# A nanobody at the helices and strands of avian CutA

The surface covered by this nanobody, on the avian CutA divalent cation tolerance homolog, spanned two helices, an adjoining loop and a stretch of strands with aromatic and acidic side chains. All structures and binding effects here were predicted by computation, and none was measured.

Target sequence: MAADAYVPGSLAAAFVTCPNETVAKELARAMVEKRLAACVNIVPRVTSIYEWKGKVEEDSEVLLMIKTRSSRIPALAEFVRSAHPYEVAEVIAVPVEQGNAPYLRWVQDAVPE

Starting nanobody: QVQLVESGGGLVQAGGSLRLSCAASERIPEGWTVGWFRQAPGKEREFVAAIRLAFGSTDYADSVKGRFTISRDNNKNTISLQMNSLKPEDTAVYYCAAQPKSEPRGGISEFTHWGQGTQVTVSS

A model of the two together, with the target as the first chain:
């Protein structure tokens, strides 16, 4: 049955960090409009800690959690690489192992292969 | 290296309109922002308007909202500033500037590419 046929890993949750909510909303809207994502959650006020030029830095950023097809991750990454105000923007993804079947179908319907 | 050249300045009566253009020597990458700044005699340079090239989204100084419109001509490497309902206090040298991507992440970089400026004079 089609309803029973979720293939583990065929969908992904991707993560992108942004400098502020303005950039986050712009990227998120564009991802949905281009059908690169079904839904983008915007998580305000993450603290990012990392080493840069020999010092540990601490930044306030905004996190995008992006639900999409795993097959679309390369196109999503290319879009972010082009549009993002960071020279080396974060775009990483994890496979969706399982989930609520109606929700998984909705994501599939929203995002073409 | 991106070079920016402004044009379209001049003398205009209060209430009038001008359109400024900023020509870039090469295509400006989508992740950059282009803005207009102005500097009146004896004053600090101030922000007027900006457009984020990836999405065409815009920001304006409060003093020009509703009167000025920044736009990009996708067929040319040109950013325009349409200035309507001009006032004597809009008199200034107007500069086009570009803001590249930040390295490697964190924050927003500074505007580092500047044009030479074009004079706008608004008479009463």
């Amino acid at each position: 049955m089609a309803a029973d046929a979720y293939v583990p890993g065929s969908l992904a949750a991707a993560f992108v960090t942004c400098p502020n909510e303005t950039v986050a909303k712009e990227l998120a809207r564009a991802m949905v409009e281009k059908r690169l994502a079904a839904c983008v959650n915007i998580v305000p006020r993450v603290t990012s800690i990392y080493e840069w030029k020999g010092k540990v830095e601490e930044d306030s950023e905004v996190l995008l959690m992006i639900k999409t097809r795993s097959s679309r991750i390369p196109a999503l990454a290319e879009f972010v690489r082009s549009a993002h105000p960071y020279e080396v923007a974060e775009v990483i993804a994890v496979p969706v192992e399982q989930g609520n079947a109606p929700y998984l179908r909705w994501v599939q319907d929203a995002v073409p292969e | 290296q991106v070079q920016l050249v402004e044009s379209g300045g001049g003398l205009v009566q209060a209430g009038g309109s001008l359109r400024l253009s900023c020509a870039a020597s090469e295509r400006i990458p989508e992740g950059w922002t282009v803005g207009w700044f102005r500097q009146a005699p004896g004053k600090e340079r101030e922000f007027v308007a900006a457009i984020r090239l990836a999405f065409g989204s815009t920001d304006y100084a409060d003093s020009v909202k509703g009167r000025f419109t920044i736009s990009r001509d996708n067929n040319k490497n040109t950013i325009s500033l349409q200035m309507n309902s001009l006032k004597p206090e809009d008199t200034a040298v107007y500069y086009c500037a570009a803001q590249p991507k930040s390295e490697p992440r964190g924050g927003i970089s500074e505007f580092t590419h500047w044009g030479q400026g074009t004079q706008v004079t608004v008479s009463s």

Numbering is sequential along each chain, without an antibody scheme. Initially, the binder's CDR2 lay against the helices around target E26 and A83, while CDR3 followed the loop at target P85–V88 and reached the strands. Each variant was compared with the parent sequence, the best design up to that point.

## CDR3 along the loop and strands

K101F and R105I in the binder's CDR3 were predicted to weaken binding greatly. K101 had hydrogen-bonded to the backbone of target R81 and H84, while R105 had formed salt bridges with target E61 and E90. Neither hydrophobic replacement could supply such bonds, and the variant had no reliable pose.

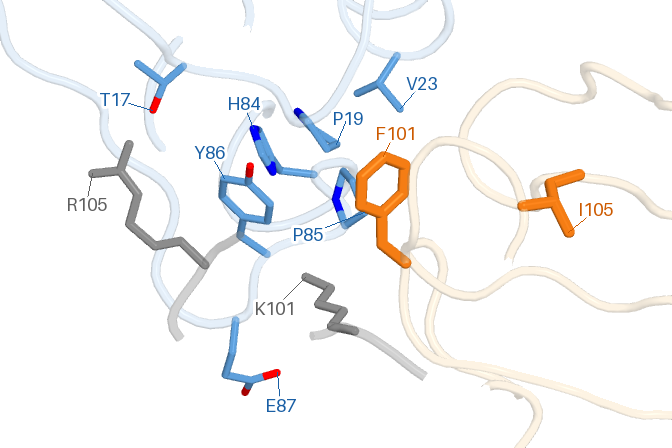
K101F and R105I laid onto the parent's pose near target T17, H84 and Y86, with old side chains gray, new ones orange and target residues blue. Only one of the repeated predictions is pictured each time, with dashes for its possible hydrogen bonds; some don't hold up in repeat predictions, and the text doesn't count them.

Taken alone, P104R, also in CDR3, may well have tightened binding, according to the prediction. Proline had rested on target W52 and V88, making backbone hydrogen bonds to E87 and V88. Arginine instead hydrogen-bonded to target Y50, lay against Y50 and W52, and formed salt bridges with E57 and D59. Its long, positively charged side chain apparently suited this aromatic, acidic patch. The variant became the parent sequence.

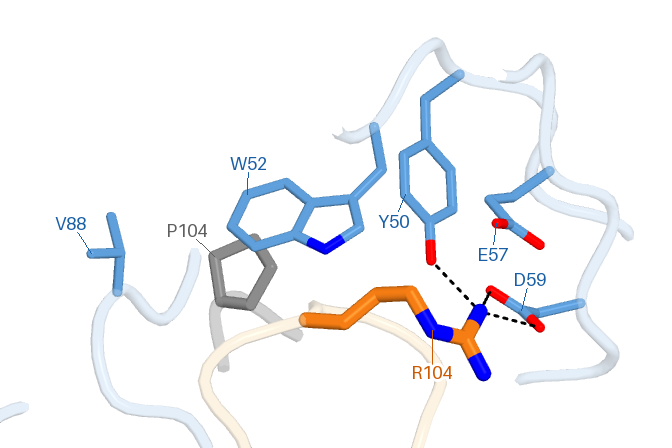
P104R beside target Y50, W52, E57 and D59.

One would expect the CDR3 variant with R105Y and G107S to bind more weakly than its parent. Tyrosine preserved the contacts with target Y50 and Y86 but gave up the hydrogen bond to T17 and both salt bridges, a plausible cost. Binder position 107 only grazed target Y86 either way, and binder K101 lost its bond to target H84.

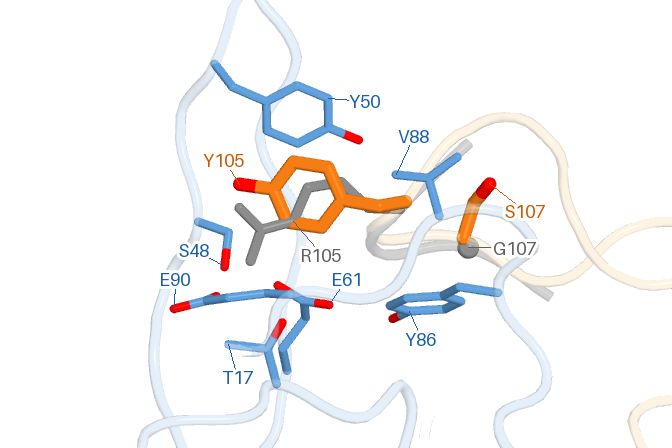
R105Y and G107S with target T17, Y50, E61, Y86 and E90.

## CDR3 and the neighbouring loops

S57N in CDR2 and G106E in CDR3 lowered the predicted affinity. Binder S57 had hydrogen-bonded to target E26, and the backbone of G106 to target Y86. No dependable pose emerged, though glutamate near the acidic strands may have been unfavorable.

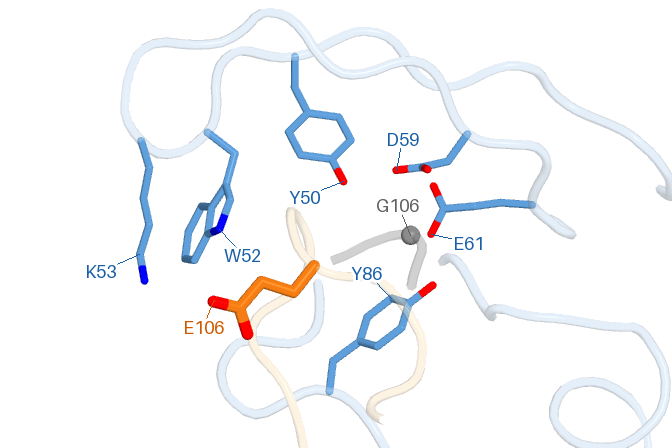
G106E laid onto the parent's pose near target D59, E61 and Y86.

The CDR3 pair K101L and G106P was modelled as binding far less tightly. Leucine lacked the amine with which K101 reached the backbone of target R81, S82 and H84. Proline would restrict the loop where G106 had bonded to target Y86. The complex could not be modelled confidently, and either replacement might have been responsible.

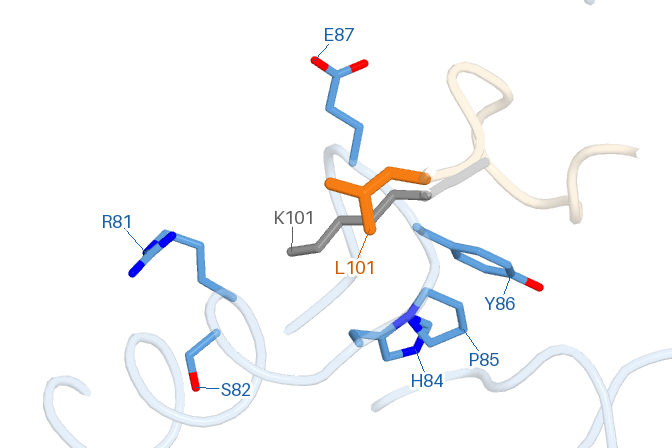
K101L beside target R81, S82, H84 and P85.

With E30S in CDR1 and I108Y in CDR3, one would expect about the same affinity. Serine turned a glancing contact with target S82 into hydrogen bonds, and tyrosine traded contact with target P19 for contact with P85 and a hydrogen bond to N20. Perhaps offsetting this, binder K101 lost its bond to target S82, and binder R104 its packing against target Y50. The parent was retained.

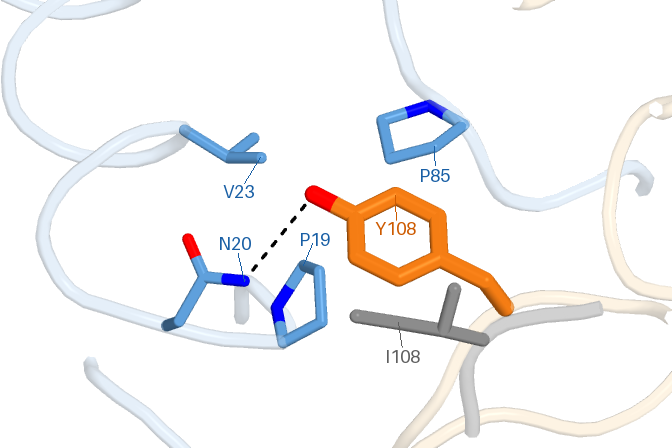
I108Y among target P19, N20 and P85.

R52D in CDR2 and G106K in CDR3 sharply weakened predicted binding and left the pose unresolved. Aspartate put a negative charge where binder R52 had formed a salt bridge with target E26, suggesting repulsion. Lysine added bulk where glycine had bonded to target Y86 through its backbone.

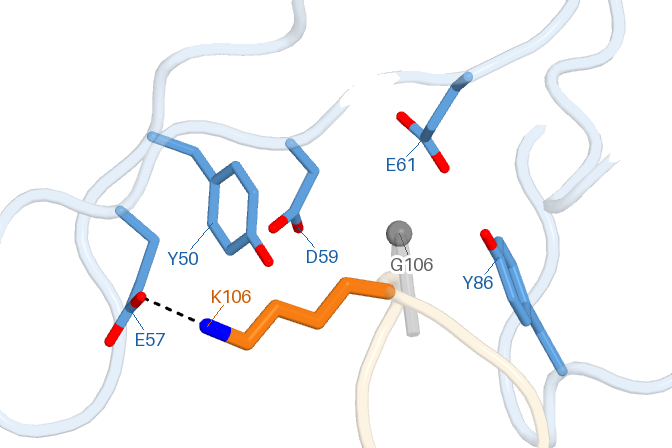
G106K near target Y50, D59, E61 and Y86.

The CDR3 variant carrying E103I and G106R was computed to bind less tightly. Isoleucine settled against target W52, which glutamate had only brushed, and R106 made a salt bridge with target D59 in place of glycine's bond to Y86. However, binder R104 lost its own bridge to D59, its hydrogen bond to target Y50 and its packing against E57. The two arginines may have competed for one patch.

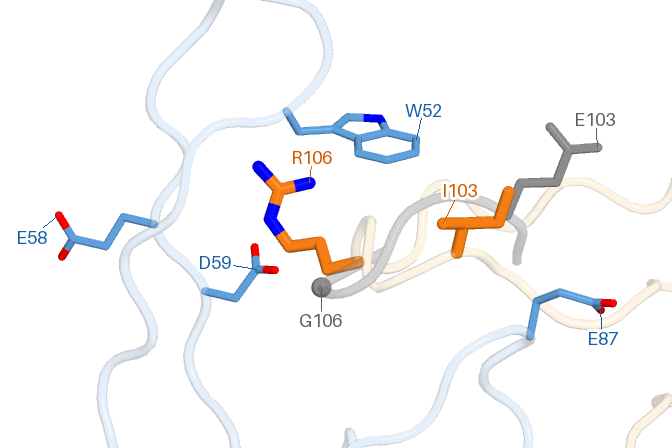
G106R and E103I near target W52, D59 and E87, with the old binder laid onto the new pose.

One would expect S102I, alone in CDR3, to loosen binding. Isoleucine kept serine's backbone hydrogen bonds to target P85 and E87 and added contact with Y86, but binder I108 came away from target P19. The contacts did not clearly explain the result, although a branched side chain may have crowded the loop.

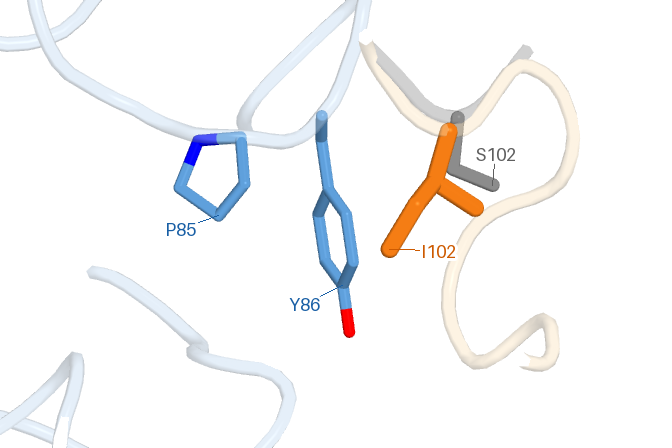
S102I beside target P85 and Y86.

## The helical face and the CDR3 contacts

S57D in CDR2 and K101Y in CDR3 caused a large drop in predicted affinity, with no credible pose. Aspartate replaced a hydrogen-bond partner of target E26 with a like charge. Tyrosine probably could not reproduce lysine's bonds to the backbone of target R81, S82 and H84.

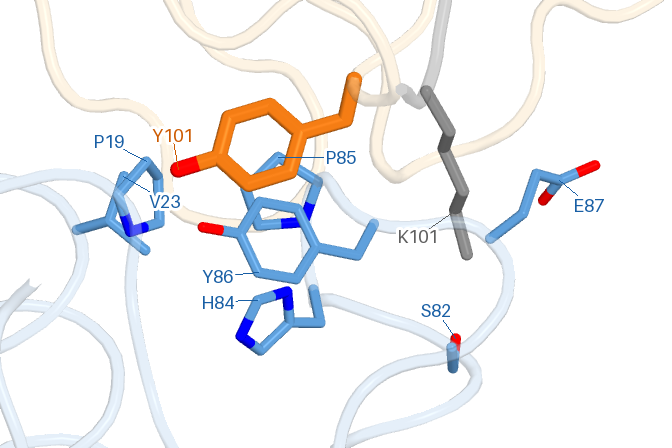
K101Y laid onto the parent's pose near target S82, H84, P85 and Y86.

Taken together, F55W and S57N in CDR2 gave a variant predicted to bind less tightly. Binder F55 had nestled among target E26, L27, A30, F79 and A83. Tryptophan lost A30 and F79, perhaps because its larger ring fitted poorly between the helices. Asparagine kept the hydrogen bond to target E26 and also leaned against it, while binder R104 lost its packing against target Y50.

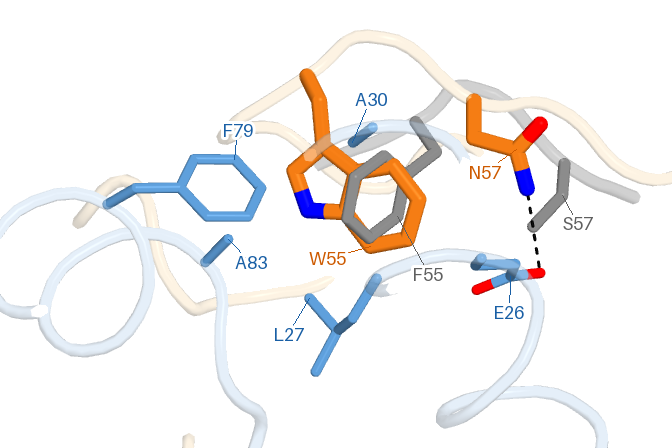
F55W and S57N with target E26, L27, A30, F79 and A83.

One would expect much weaker binding from A54V in CDR2 combined with R105Y in CDR3. Valine enlarged a side chain that already touched target A83, and tyrosine again removed the charge that paired with target E61 and E90. Without a trustworthy pose, their effects could not be separated.

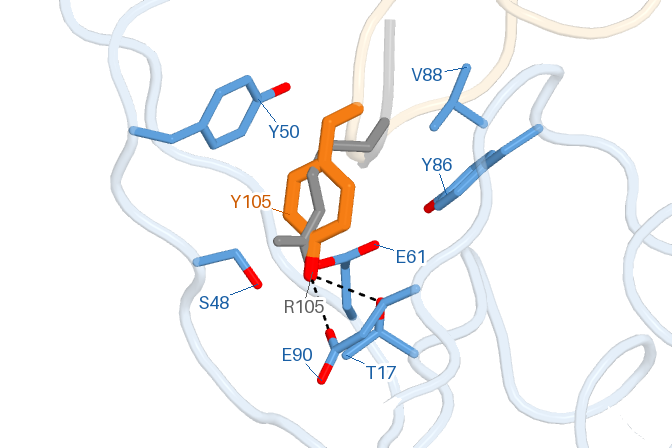
R105Y near target T17, Y50, E61 and E90.

K101G by itself greatly weakened predicted binding, and the binder could not be placed reliably. Glycine removed both the aliphatic stem lying along target P85, Y86 and E87 and the amine bonded to the backbone at the helix end. Exposed carbonyls at such an end tend to favor a positive charge, which may explain this position's sensitivity.

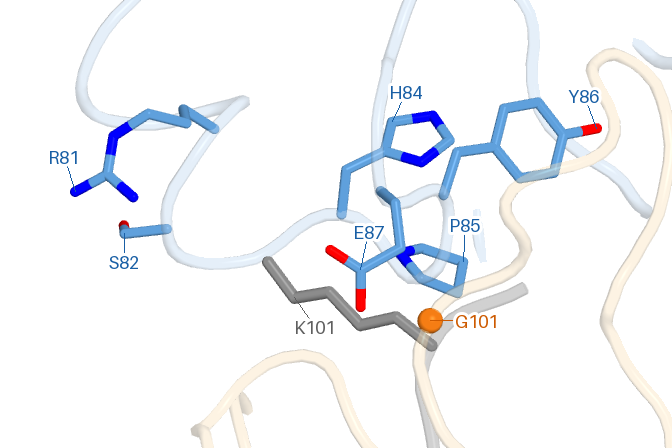
K101G beside target R81, S82, H84 and P85.

The variant with R52N in CDR2 and K101Y in CDR3 was modelled as a far weaker binder, without a convincing pose. Asparagine could not keep the salt bridge to target E26. Given the glycine result, however, losing lysine's hold on the target backbone could have been enough.

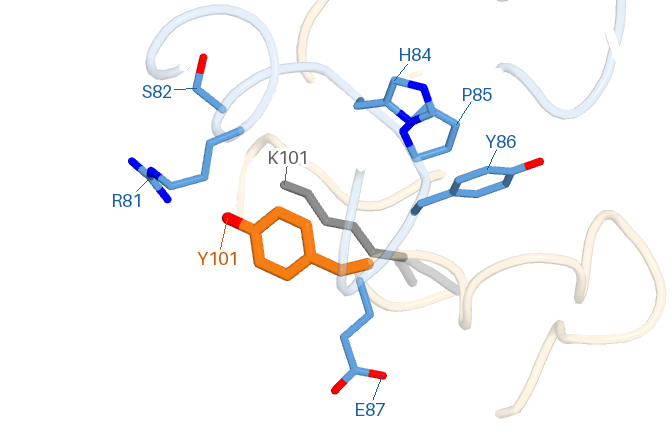
K101Y beside target R81, S82, H84 and Y86.

One would expect R104N with R105V in CDR3 to bind much more weakly. These shorter, neutral residues replaced the arginines that had bridged to target E57, D59, E61 and E90. The pose was uncertain, consistent with the strands needing both reach and positive charge.

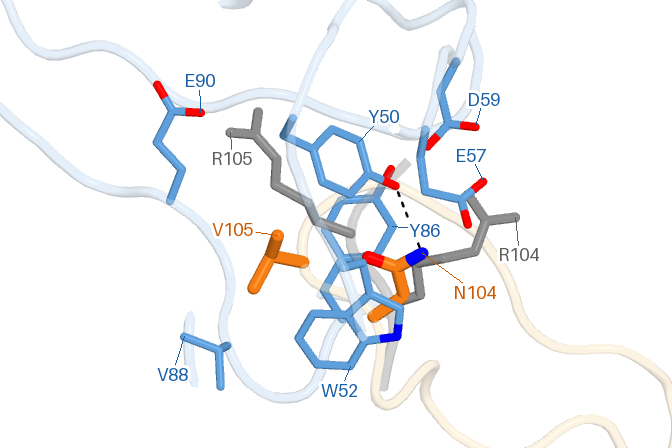
R104N and R105V near target Y50, E57, D59 and E90.

## Around target E26 and Y86

R52M in CDR2 and S102A in CDR3 strengthened predicted binding. Methionine gave up the salt bridge with target E26 and only skimmed T22, V23 and E26, while alanine kept the backbone bonds to target P85 and E87. Binder F55 lost contact with target F79, and binder I108 with target P19. These contacts did not explain the gain, and neither replacement could be credited alone. Both entered the parent sequence.

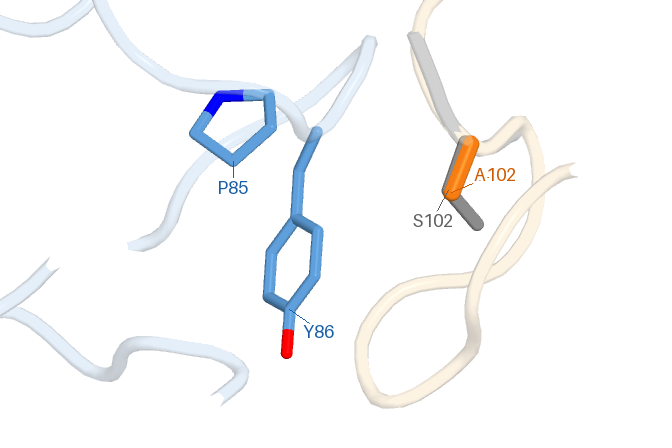
S102A beside target P85 and Y86.

The CDR3 variant with K101Y and G106Y was computed to bind far less tightly and had no well-defined pose. Aromatic rings displaced both the lysine bonded to the target's helix end and the glycine bonded to target Y86. The missing amine was again a likely contributor.

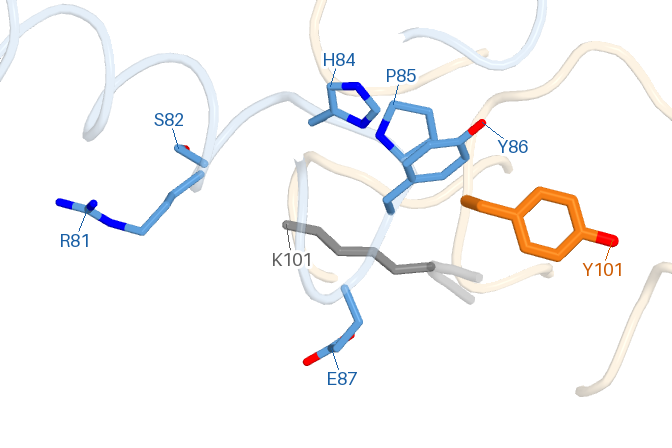
K101Y laid onto the parent's pose near target R81, S82, H84 and Y86.

One would expect tighter binding from S57R in CDR2 together with G107S in CDR3. Arginine replaced serine's hydrogen bond to target E26 with a salt bridge and lay against T22 and E26, giving that glutamate a positive partner again. Binder S107 made only faint contact with target P19 and Y86, and binder I108 returned to P19. The salt bridge was a plausible cause, though it was not isolated. Both replacements were carried forward.

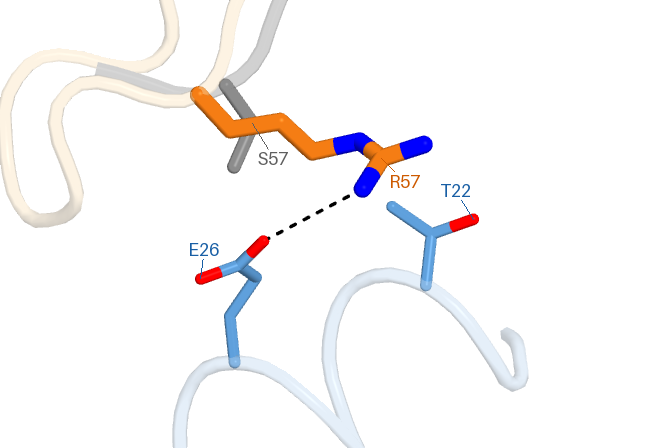
S57R beside target T22 and E26.

K101L, alone in CDR3, greatly reduced predicted affinity and yielded no reliable pose. Leucine offered a hydrophobic surface for target P85, Y86 and E87, but could not make lysine's hydrogen bonds to the backbone of R81 and S82. Nonpolar bulk was apparently no substitute for the amine.

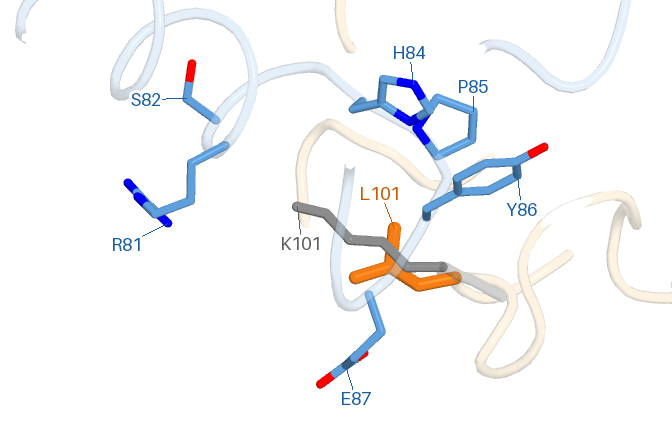
K101L beside target R81, S82, P85 and Y86.

## The resulting interface

The best design carried R52M, S57R, S102A, P104R and G107S. It was predicted to bind far better than the starting nanobody, with moderate confidence in the modelled interface.

Final nanobody: QVQLVESGGGLVQAGGSLRLSCAASERIPEGWTVGWFRQAPGKEREFVAAIMLAFGRTDYADSVKGRFTISRDNNKNTISLQMNSLKPEDTAVYYCAAQPKAERRGSISEFTHWGQGTQVTVSS

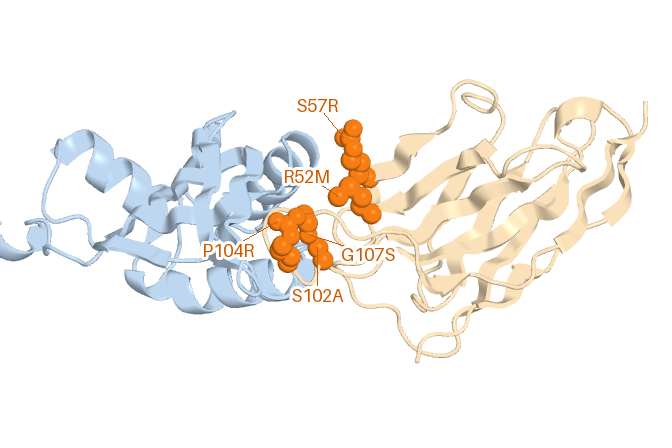
The final complex, with the target pale blue, the binder pale orange and side chains that differ from the start as orange spheres.

The predictions favored positive side chains at specific binder positions: K101 against the backbone of target R81 and S82, R104 against target Y50, E57 and D59, and R105 against target E61 and E90. Evidence was firmest for 101 and 104, which were changed singly. On the helices, the favored design placed R57 at target E26, A54 at target A83 and F55 against target L27 and A83, and it did without arginine at binder position 52.

Along the target's P85–E87 loop, the predictions favored backbone hydrogen bonds from a small binder residue at 102 and from glycine at 106, although that glycine was only replaced alongside other changes. They argued against removing K101 or R105, placing acids near target E26, enlarging binder positions 54 and 55, or adding an arginine at 106 that might compete with R104.